Mutations in a minibinder against a bacterial HIT domain-containing protein

The target is a HIT domain-containing protein from bacteria.

Target sequence: MKDCLFCKIVNKEIPSNFLYENENVVAFLDIQPNNPGHTLIVPKEHSRNIFDIKESTLRELIVGVKKMAKAVKGGVEADGINIAMNNEPAAGQLVFHAHIHIIPRFSDDGYKHWPHKLYKEGEASIVAEKIKAQL

Starting binder sequence: MTRDEMLLEGFYRYLDEIKEFARLHGVPPLGADEIRAEVEKYSAEAAYNIGREAAVVFYYTLSPKQQREFLEFQRER

In silico complex, binder last:
Amino acid sequence: MKDCLFCKIVNKEIPSNFLYENENVVAFLDIQPNNPGHTLIVPKEHSRNIFDIKESTLRELIVGVKKMAKAVKGGVEADGINIAMNNEPAAGQLVFHAHIHIIPRFSDDGYKHWPHKLYKEGEASIVAEKIKAQL
Amino acid sequence: MTRDEMLLEGFYRYLDEIKEFARLHGVPPLGADEIRAEVEKYSAEAAYNIGREAAVVFYYTLSPKQQREFLEFQRER
């Protein structure tokens, strides 16, 4: 366990608004919420993100996400829930301990999604083959 | 104002909040200048998320008293 902020929170070395804990995961409020009830759920075992987390730990994490999403939605009376995991700085990760965001949404909360793009003719098939080659 | 401009404004606001609070309270600014200098490496959305997470990390480097003061500082800006 290195000098990791979220490892310290998991180990109770740093206080937080804890919501749930079991043998594998800890959930606590984000202190810079996008909306009230914005929750982080993290595995107790340190990993950087989706690319190095053990499969057994990942299974426990996603089950915890399901549990917490229901509790968060009910607790703040949200209309919906976003589940997000930012992996690497290009996707907005700054803390390199795997964490999943559970973000309450409200019908008029004003947040917008990024604009969509379109494939050129034939491009989607090429992209699909490149991805399949990595499996 | 476009969505990307709003997201970048949020990124810069988080970093400016970190720097100004750190200056006023004599605490380290968590490398906010270094993060700011790298903005062109990121999409606007990634930059916003990094700025928000930087504020989270900064908050946790503070004493409990300064944590409350930082949140109040953010609300008043």

All structures and binding outcomes described here come from computation, and none is an experimental measurement.

1. M6E + E38L makes predicted binding stronger than in the starting design. Binder Met6, in helix 1, has no lasting contact with the target, whereas Glu6 forms a salt bridge with target Lys112. Position 38, in binder helix 2, makes no stable contact as either residue. The charge pair is a plausible source of the gain, although the mutations are not tested apart. Both are kept, and this design becomes the reference, the best so far, on which further designs are built and judged.

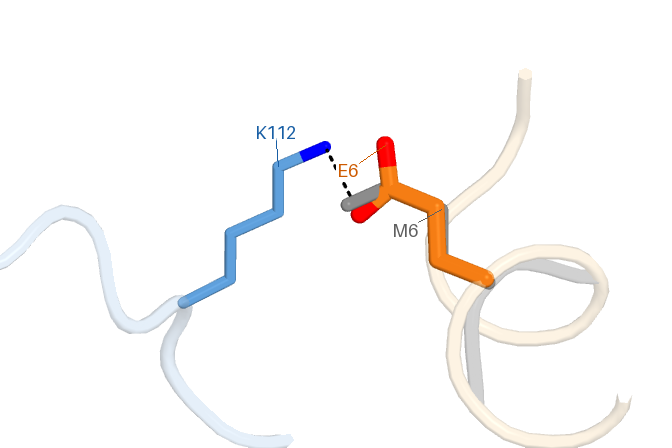
M6E beside target Lys112, with the old side chain in gray, the new one in orange and the target in blue. These views use one predicted model apiece and draw its polar contacts as dashes; the text follows the consensus of the predictions, so the two can differ.

2. With E45N + A46N + A54Q, predicted binding is much weaker. In helix 3 of the reference binder, Glu45 rests against target Trp114, Ala46 meets target Ala91, and Ala54 grazes target Leu94. The variant cannot be placed reliably on the target. Larger polar groups may fit poorly where the alanines sit, but no single mutation can be blamed, and the reference stands.

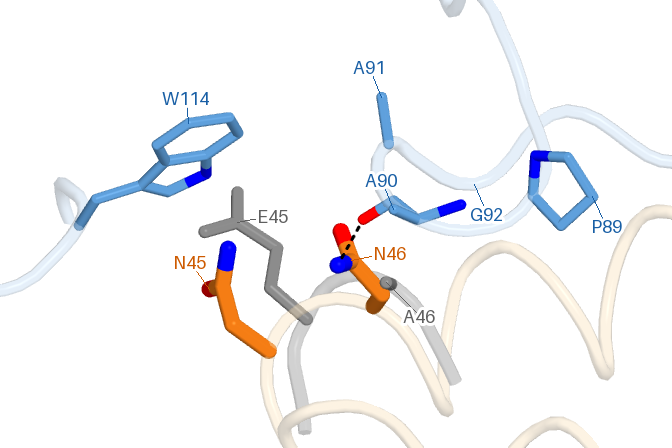
A46N and E45N with target Pro89, Ala90, Ala91, Gly92 and Trp114.

3. Y42V + L71W gives weaker predicted binding and is not retained. Tyr42, in a binder loop, covers target Pro89 and Ala90, while the shorter valine reaches only Ala90. In binder helix 4, Trp71 turns a marginal contact into packing against target Ile31 and a hydrogen bond to its backbone. Aromatic rings stack well on proline, so losing that pairing may outweigh what the tryptophan adds.

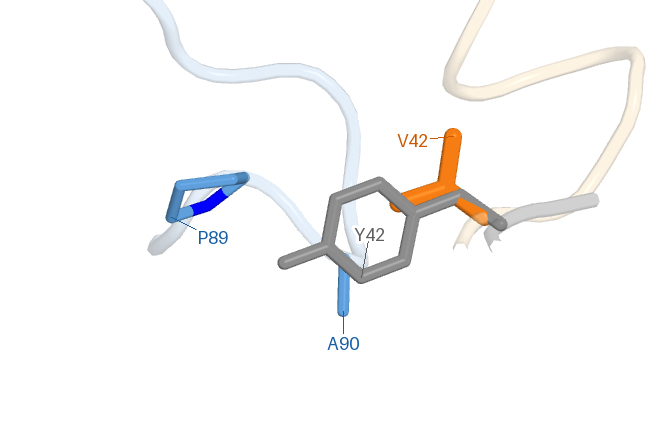
Y42V next to target Pro89 and Ala90.

4. Y60N weakens predicted binding. Tyr60, in binder helix 3, lies against a hydrophobic patch formed by target Leu5, Ile9, Ile14 and Ile31, and it hydrogen-bonds to target Ser16. Asparagine keeps only the Leu5 contact. The tyrosine appears to suit this site because its ring covers the nonpolar surface while placing a hydroxyl at the polar edge. The reference keeps it.

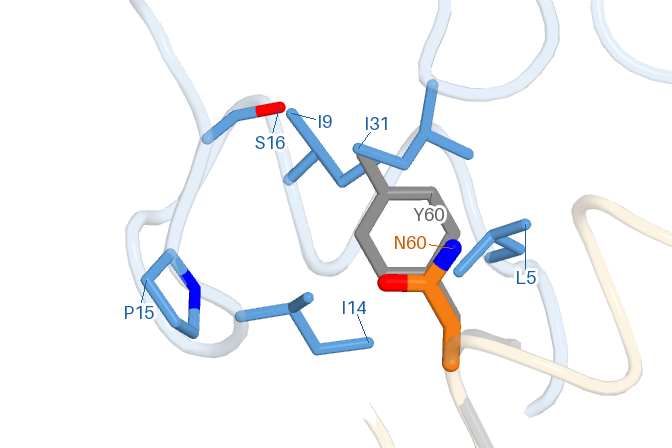
Y60N among target Leu5, Ile9, Ile14, Ser16 and Ile31.

5. For A54N + Y60L + Q74H, predicted binding is far weaker, and the reference is unchanged. The mutations put a polar group near target Leu94, remove the binder's Tyr60 ring and hydroxyl, and replace binder Gln74, which hydrogen-bonds from helix 4 to target Gln32. Leucine is hydrophobic but cannot supply the bond to target Ser16. No dependable model of the complex emerges, so the share of each mutation is unknown.

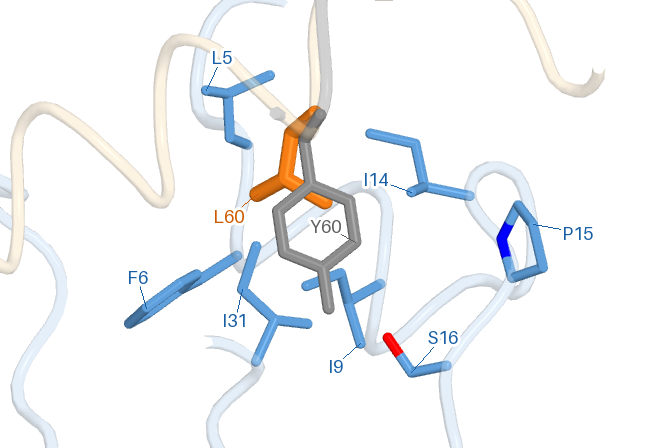
Y60L with target Leu5, Ile9, Ile14, Ser16 and Ile31.

6. E53P leaves predicted binding much weaker, with no credible bound arrangement, and is discarded. Glu53, in binder helix 3, hydrogen-bonds to the backbone of target Leu94 and Val95 and to target His99, while also lying against Leu94. A carboxylate is well suited to accepting bonds from backbone amides and histidine. Proline cannot take over this role and may also distort the helix.

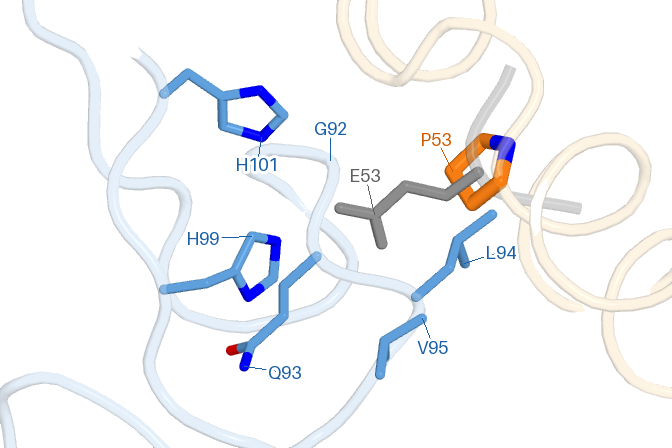
E53P facing target Leu94, Val95, His99 and His101.

7. I50P + E53Q + V57L also makes predicted binding far weaker and is dropped. All lie in binder helix 3, where Ile50 normally nestles against target Pro89, Gly92 and Leu94, and Val57 touches target Leu5. The variant's position on the target is uncertain. Glutamine preserves the length of binder Glu53 but not its charge; with a helix-breaking proline introduced alongside, the cost of neutralization alone cannot be read.

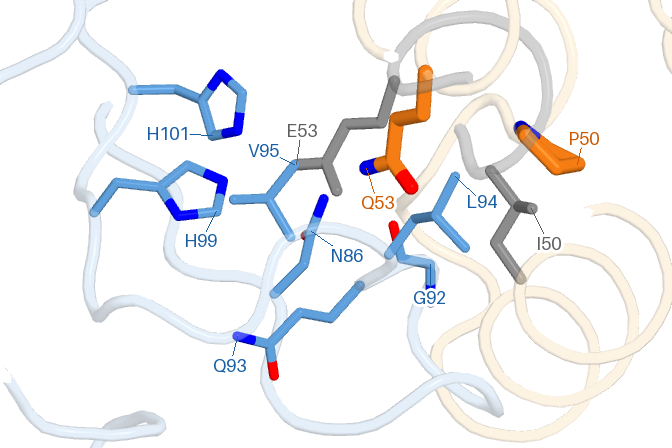
E53Q and I50P, overlaid on the earlier design's pose, near target Gly92, Leu94, Val95 and His99.

8. Under R3E + V56R + L71E, predicted binding is much weaker. Arg3, in binder helix 1, lies along target Lys112, His113 and Trp114 and hydrogen-bonds to the backbone of Lys112 and His113. Binder Val56, in helix 3, fits against target Ile31 and Gln32, which binder Leu71 only brushes. New charges beside the nonpolar Ile31 could be costly, but the variant yields no trustworthy complex in which to check this. None of the mutations is kept.

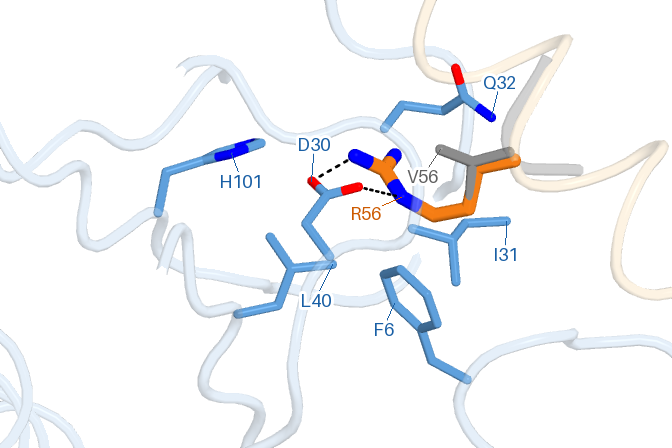
V56R with target Phe6, Asp30, Ile31 and Gln32.

9. E6R + E53D + A54M produces far weaker predicted binding and is set aside. Binder Arg6 loses the salt bridge and sets a like charge near target Lys112. Binder Asp53 still bonds to the backbone of target Leu94, but no longer to Val95 or His99, which suggests that aspartate is too short. Binder Met54 gains packing against Leu94, while binder Tyr60 loses its bond to target Ser16. The polar losses probably outweigh the added hydrophobic contact.

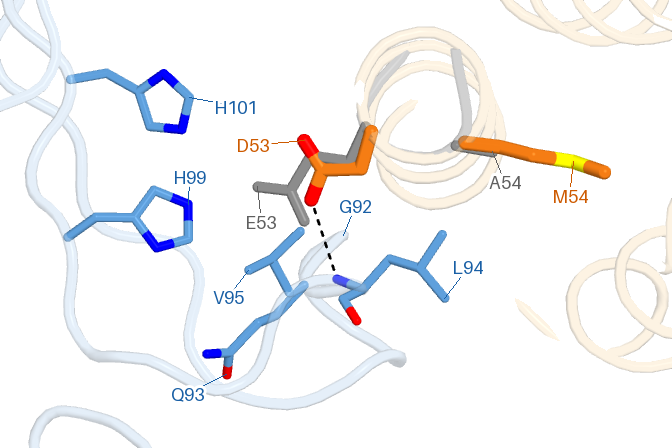
E53D and A54M beside target Leu94, Val95 and His99.

10. With Y14H + N49E + E53L, predicted binding is again much weaker, and the reference holds. Tyr14, in binder helix 1, only skims target Gln32, and Asn49, in binder helix 3, sits against target Gly92. The variant has no reliable placement. Leucine at binder position 53 cannot hydrogen-bond through its side chain, which is a likely cause, though the other mutations may contribute.

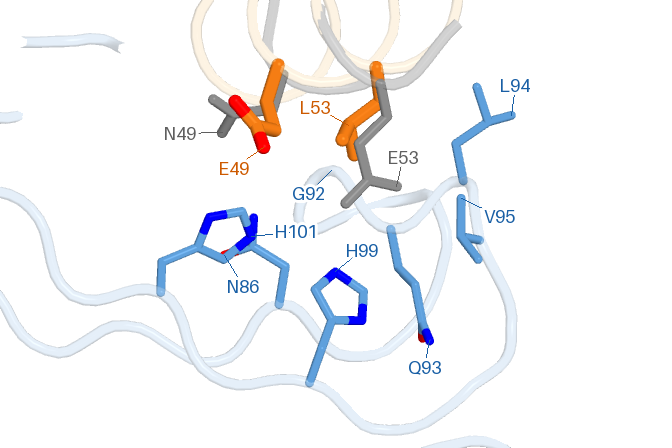
E53L and N49E near target Gly92, Leu94, Val95 and His99.

11. R3L + G10S + T61S makes predicted binding stronger. Binder Leu3 still lies against target Lys112, His113 and Trp114, but without the arginine's backbone hydrogen bonds. Binder positions 10 and 61, in helices 1 and 3, have no persistent target contact before or after. Elsewhere, binder Tyr48 gains a hydrogen bond to target Asn34. That bond, or the removal of a positive charge near Lys112, may help, but neither effect is isolated. All three mutations enter the new reference.

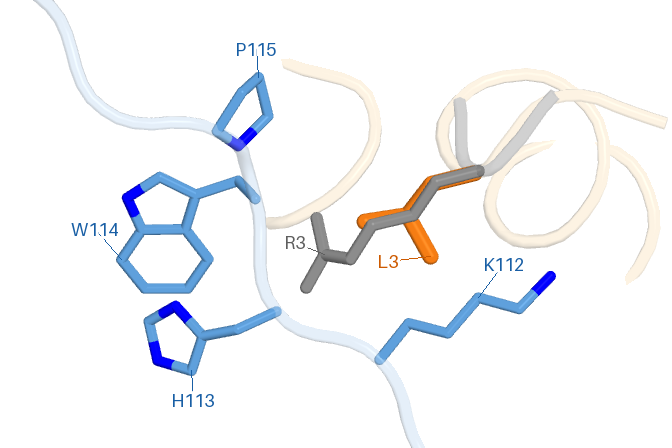
R3L alongside target Lys112, His113, Trp114 and Pro115.

12. P64E leaves predicted binding essentially unchanged. Pro64, in binder helix 4, makes no lasting contact, and the glutamate merely grazes target Pro15. The position seems too peripheral for this exchange to matter, and the proline stays.

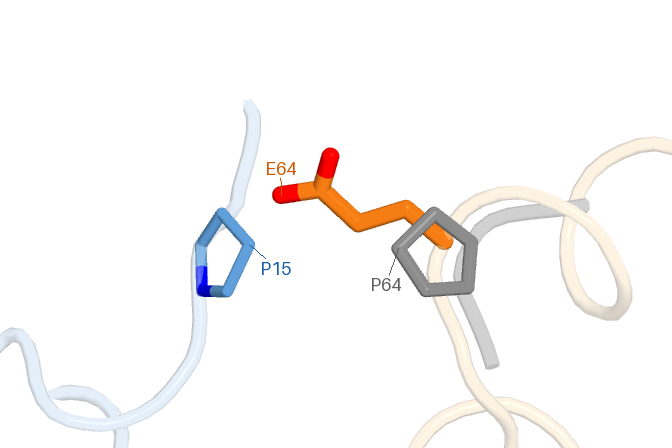
P64E near target Pro15.

13. After E53V, predicted binding is far weaker, and the binder has no convincing position on the target. Valine is short and nonpolar, so it cannot reproduce the bonds from binder Glu53 to target Leu94, Val95 and His99. This single mutation involves no proline, which strengthens the inference that the glutamate side chain itself is needed. Glu53 remains.

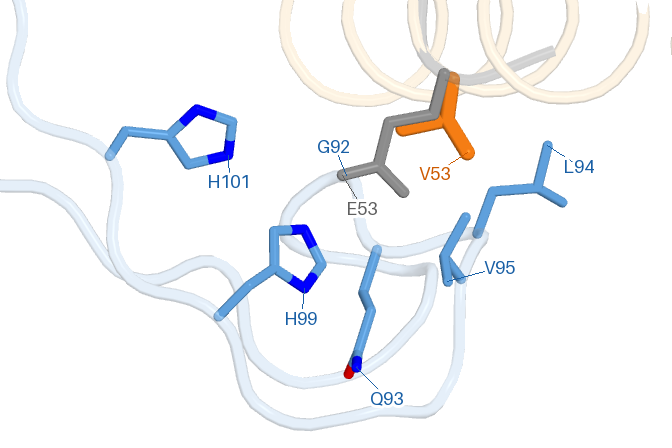
E53V, overlaid on the earlier design's pose, with target Leu94, Val95, His99 and His101.

14. V39G gives stronger predicted binding. Neither valine nor glycine at this position in binder helix 2 makes stable contact with the target, so the contacts do not explain the gain. An indirect effect on the binder's shape is possible but unproven. The design becomes the reference.

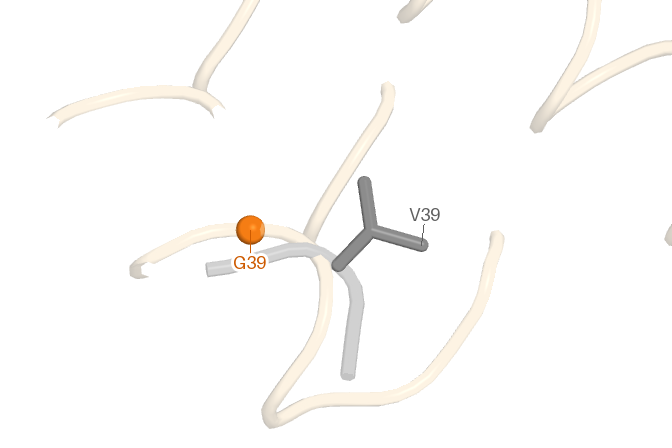
V39G, with no target residue close enough to be drawn.

15. For V57L + Q74L, predicted binding is much weaker. Binder Leu57 reaches beyond target Leu5 to Leu94 and Val95, while binder Leu74 loses the hydrogen bond to target Gln32. Other contacts shift: binder Ile35, Glu53 and Val56 pick up target Leu94, Gln93 and Phe6, respectively, but binder Ile50 leaves Leu94, and binder Ala55 and Val56 leave Gln32. The bulkier Leu57 may displace helix 3, compounding the lost bond. Neither mutation is retained.

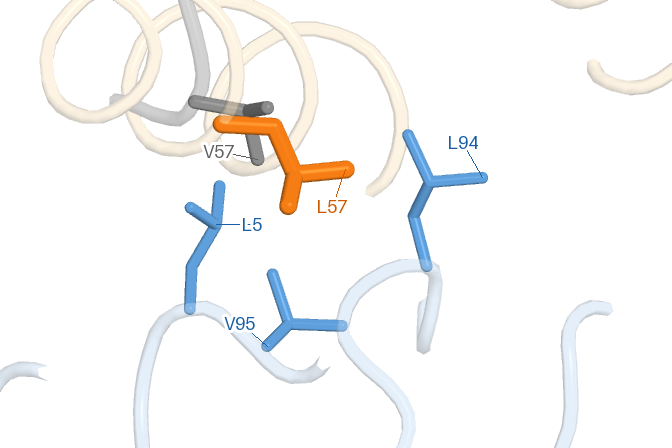
V57L against target Leu5, Leu94 and Val95.

16. Y42F + Q74A weakens predicted binding, and the reference stays. Binder Phe42 covers target Pro89 and Ala90 as tyrosine does, and binder Ile35 gains contact with target Leu94. Binder Ala74, however, cannot reach target Gln32. The missing amide hydrogen bond is the more likely cause, although a role for the tyrosine hydroxyl is not excluded.

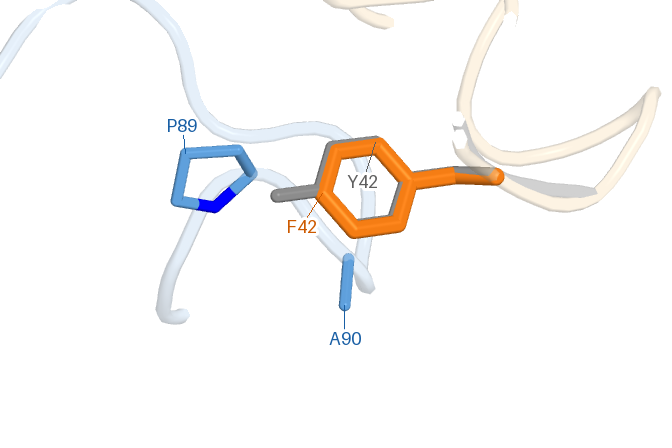
Y42F beside target Pro89 and Ala90.

17. A55Q results in weaker predicted binding and is not adopted. Ala55, in binder helix 3, lies against target Gln32; glutamine keeps that contact and adds a hydrogen bond. Binder Leu3 and Ile35 also gain contact with target His113 and Leu94, respectively. These additions do not account for the decline. One possibility is crowding around Gln32, which already engages binder Arg52, Val56 and Gln74.

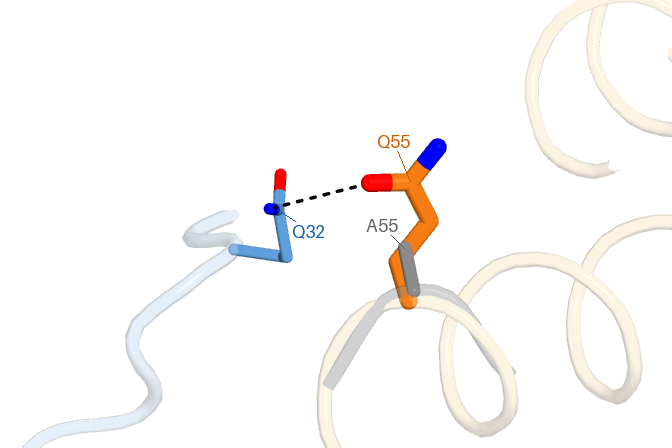
A55Q next to target Gln32.

18. With Y60W, predicted binding is weaker, and the tyrosine is kept. Binder Trp60 covers target Leu5, Ile9, Ile14 and Ile31 and extends to Phe28, but makes no hydrogen bond to Ser16. Binder Ile50 also loses contact with target Leu94. As with asparagine, the Ser16 bond is absent, suggesting that the site rewards tyrosine's particular size and hydroxyl more than hydrophobic area alone.

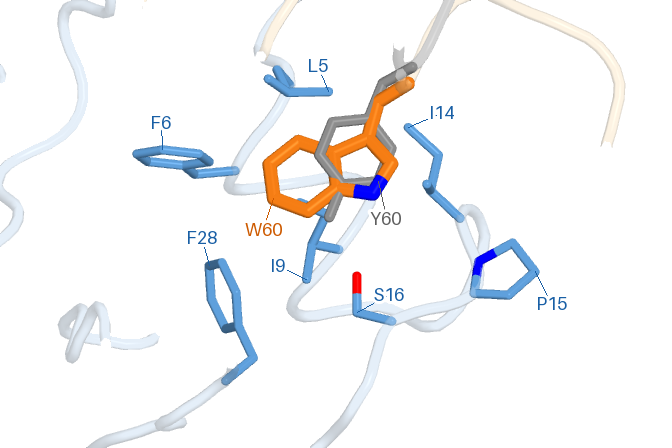
Y60W among target Leu5, Ile9, Ile14, Ser16 and Phe28.

The best design overall is design 14, which carries R3L + M6E + G10S + E38L + V39G + T61S. Its predicted binding is much stronger than that of the starting design, and its interface is modelled with confidence.

Final binder sequence: MTLDEELLESFYRYLDEIKEFARLHGVPPLGADEIRALGEKYSAEAAYNIGREAAVVFYYSLSPKQQREFLEFQRER

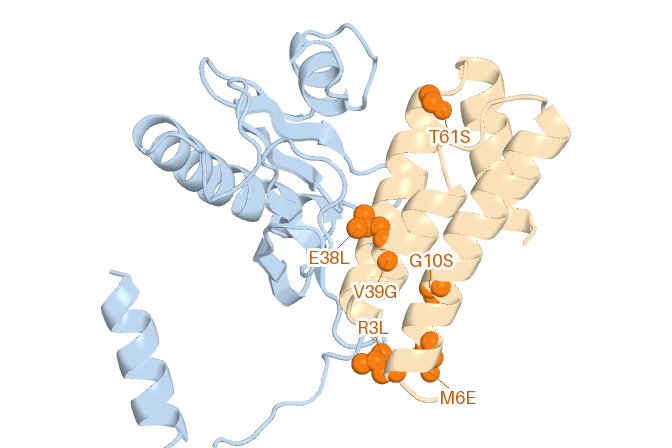
The whole final complex, with the target in pale blue, the binder in pale orange and the side chains that differ from the start as orange spheres.

Against this target, the predictions favor preserving the binding face of helix 3. Binder position 53 calls for glutamate, whose length and carboxylate suit the target's Leu94 and Val95 backbone and His99; every design that replaces it has much weaker predicted binding. Position 60 favors tyrosine, covering target Leu5, Ile9, Ile14 and Ile31 and bonding to Ser16. Binder Ile50, Val56 and Val57 supply nonpolar packing, and small Ala46 and Ala55 sit against target Ala91 and Gln32. Binder Arg52 pairs with target Asp30 and binder Tyr48 bonds to target Asn34, though neither is tested by mutation.

Outside that helix, the predictions lean toward an aromatic ring at binder position 42 over target Pro89, and glutamine at 74 for target Gln32, on evidence from combined mutations. The gains arise at the margins or away from the target. In the final model, binder Leu3 touches target Lys112 and binder Leu38 reaches target Pro89, while the Glu6 salt bridge is no longer among the steady contacts. The predictions argue against proline in helix 3, against extra bulk at positions 55 and 60, and, more tentatively, against positive charge near target Lys112 or new charges beside target Ile31. Added contacts alone do not ensure stronger predicted binding, especially when an existing hydrogen bond is lost.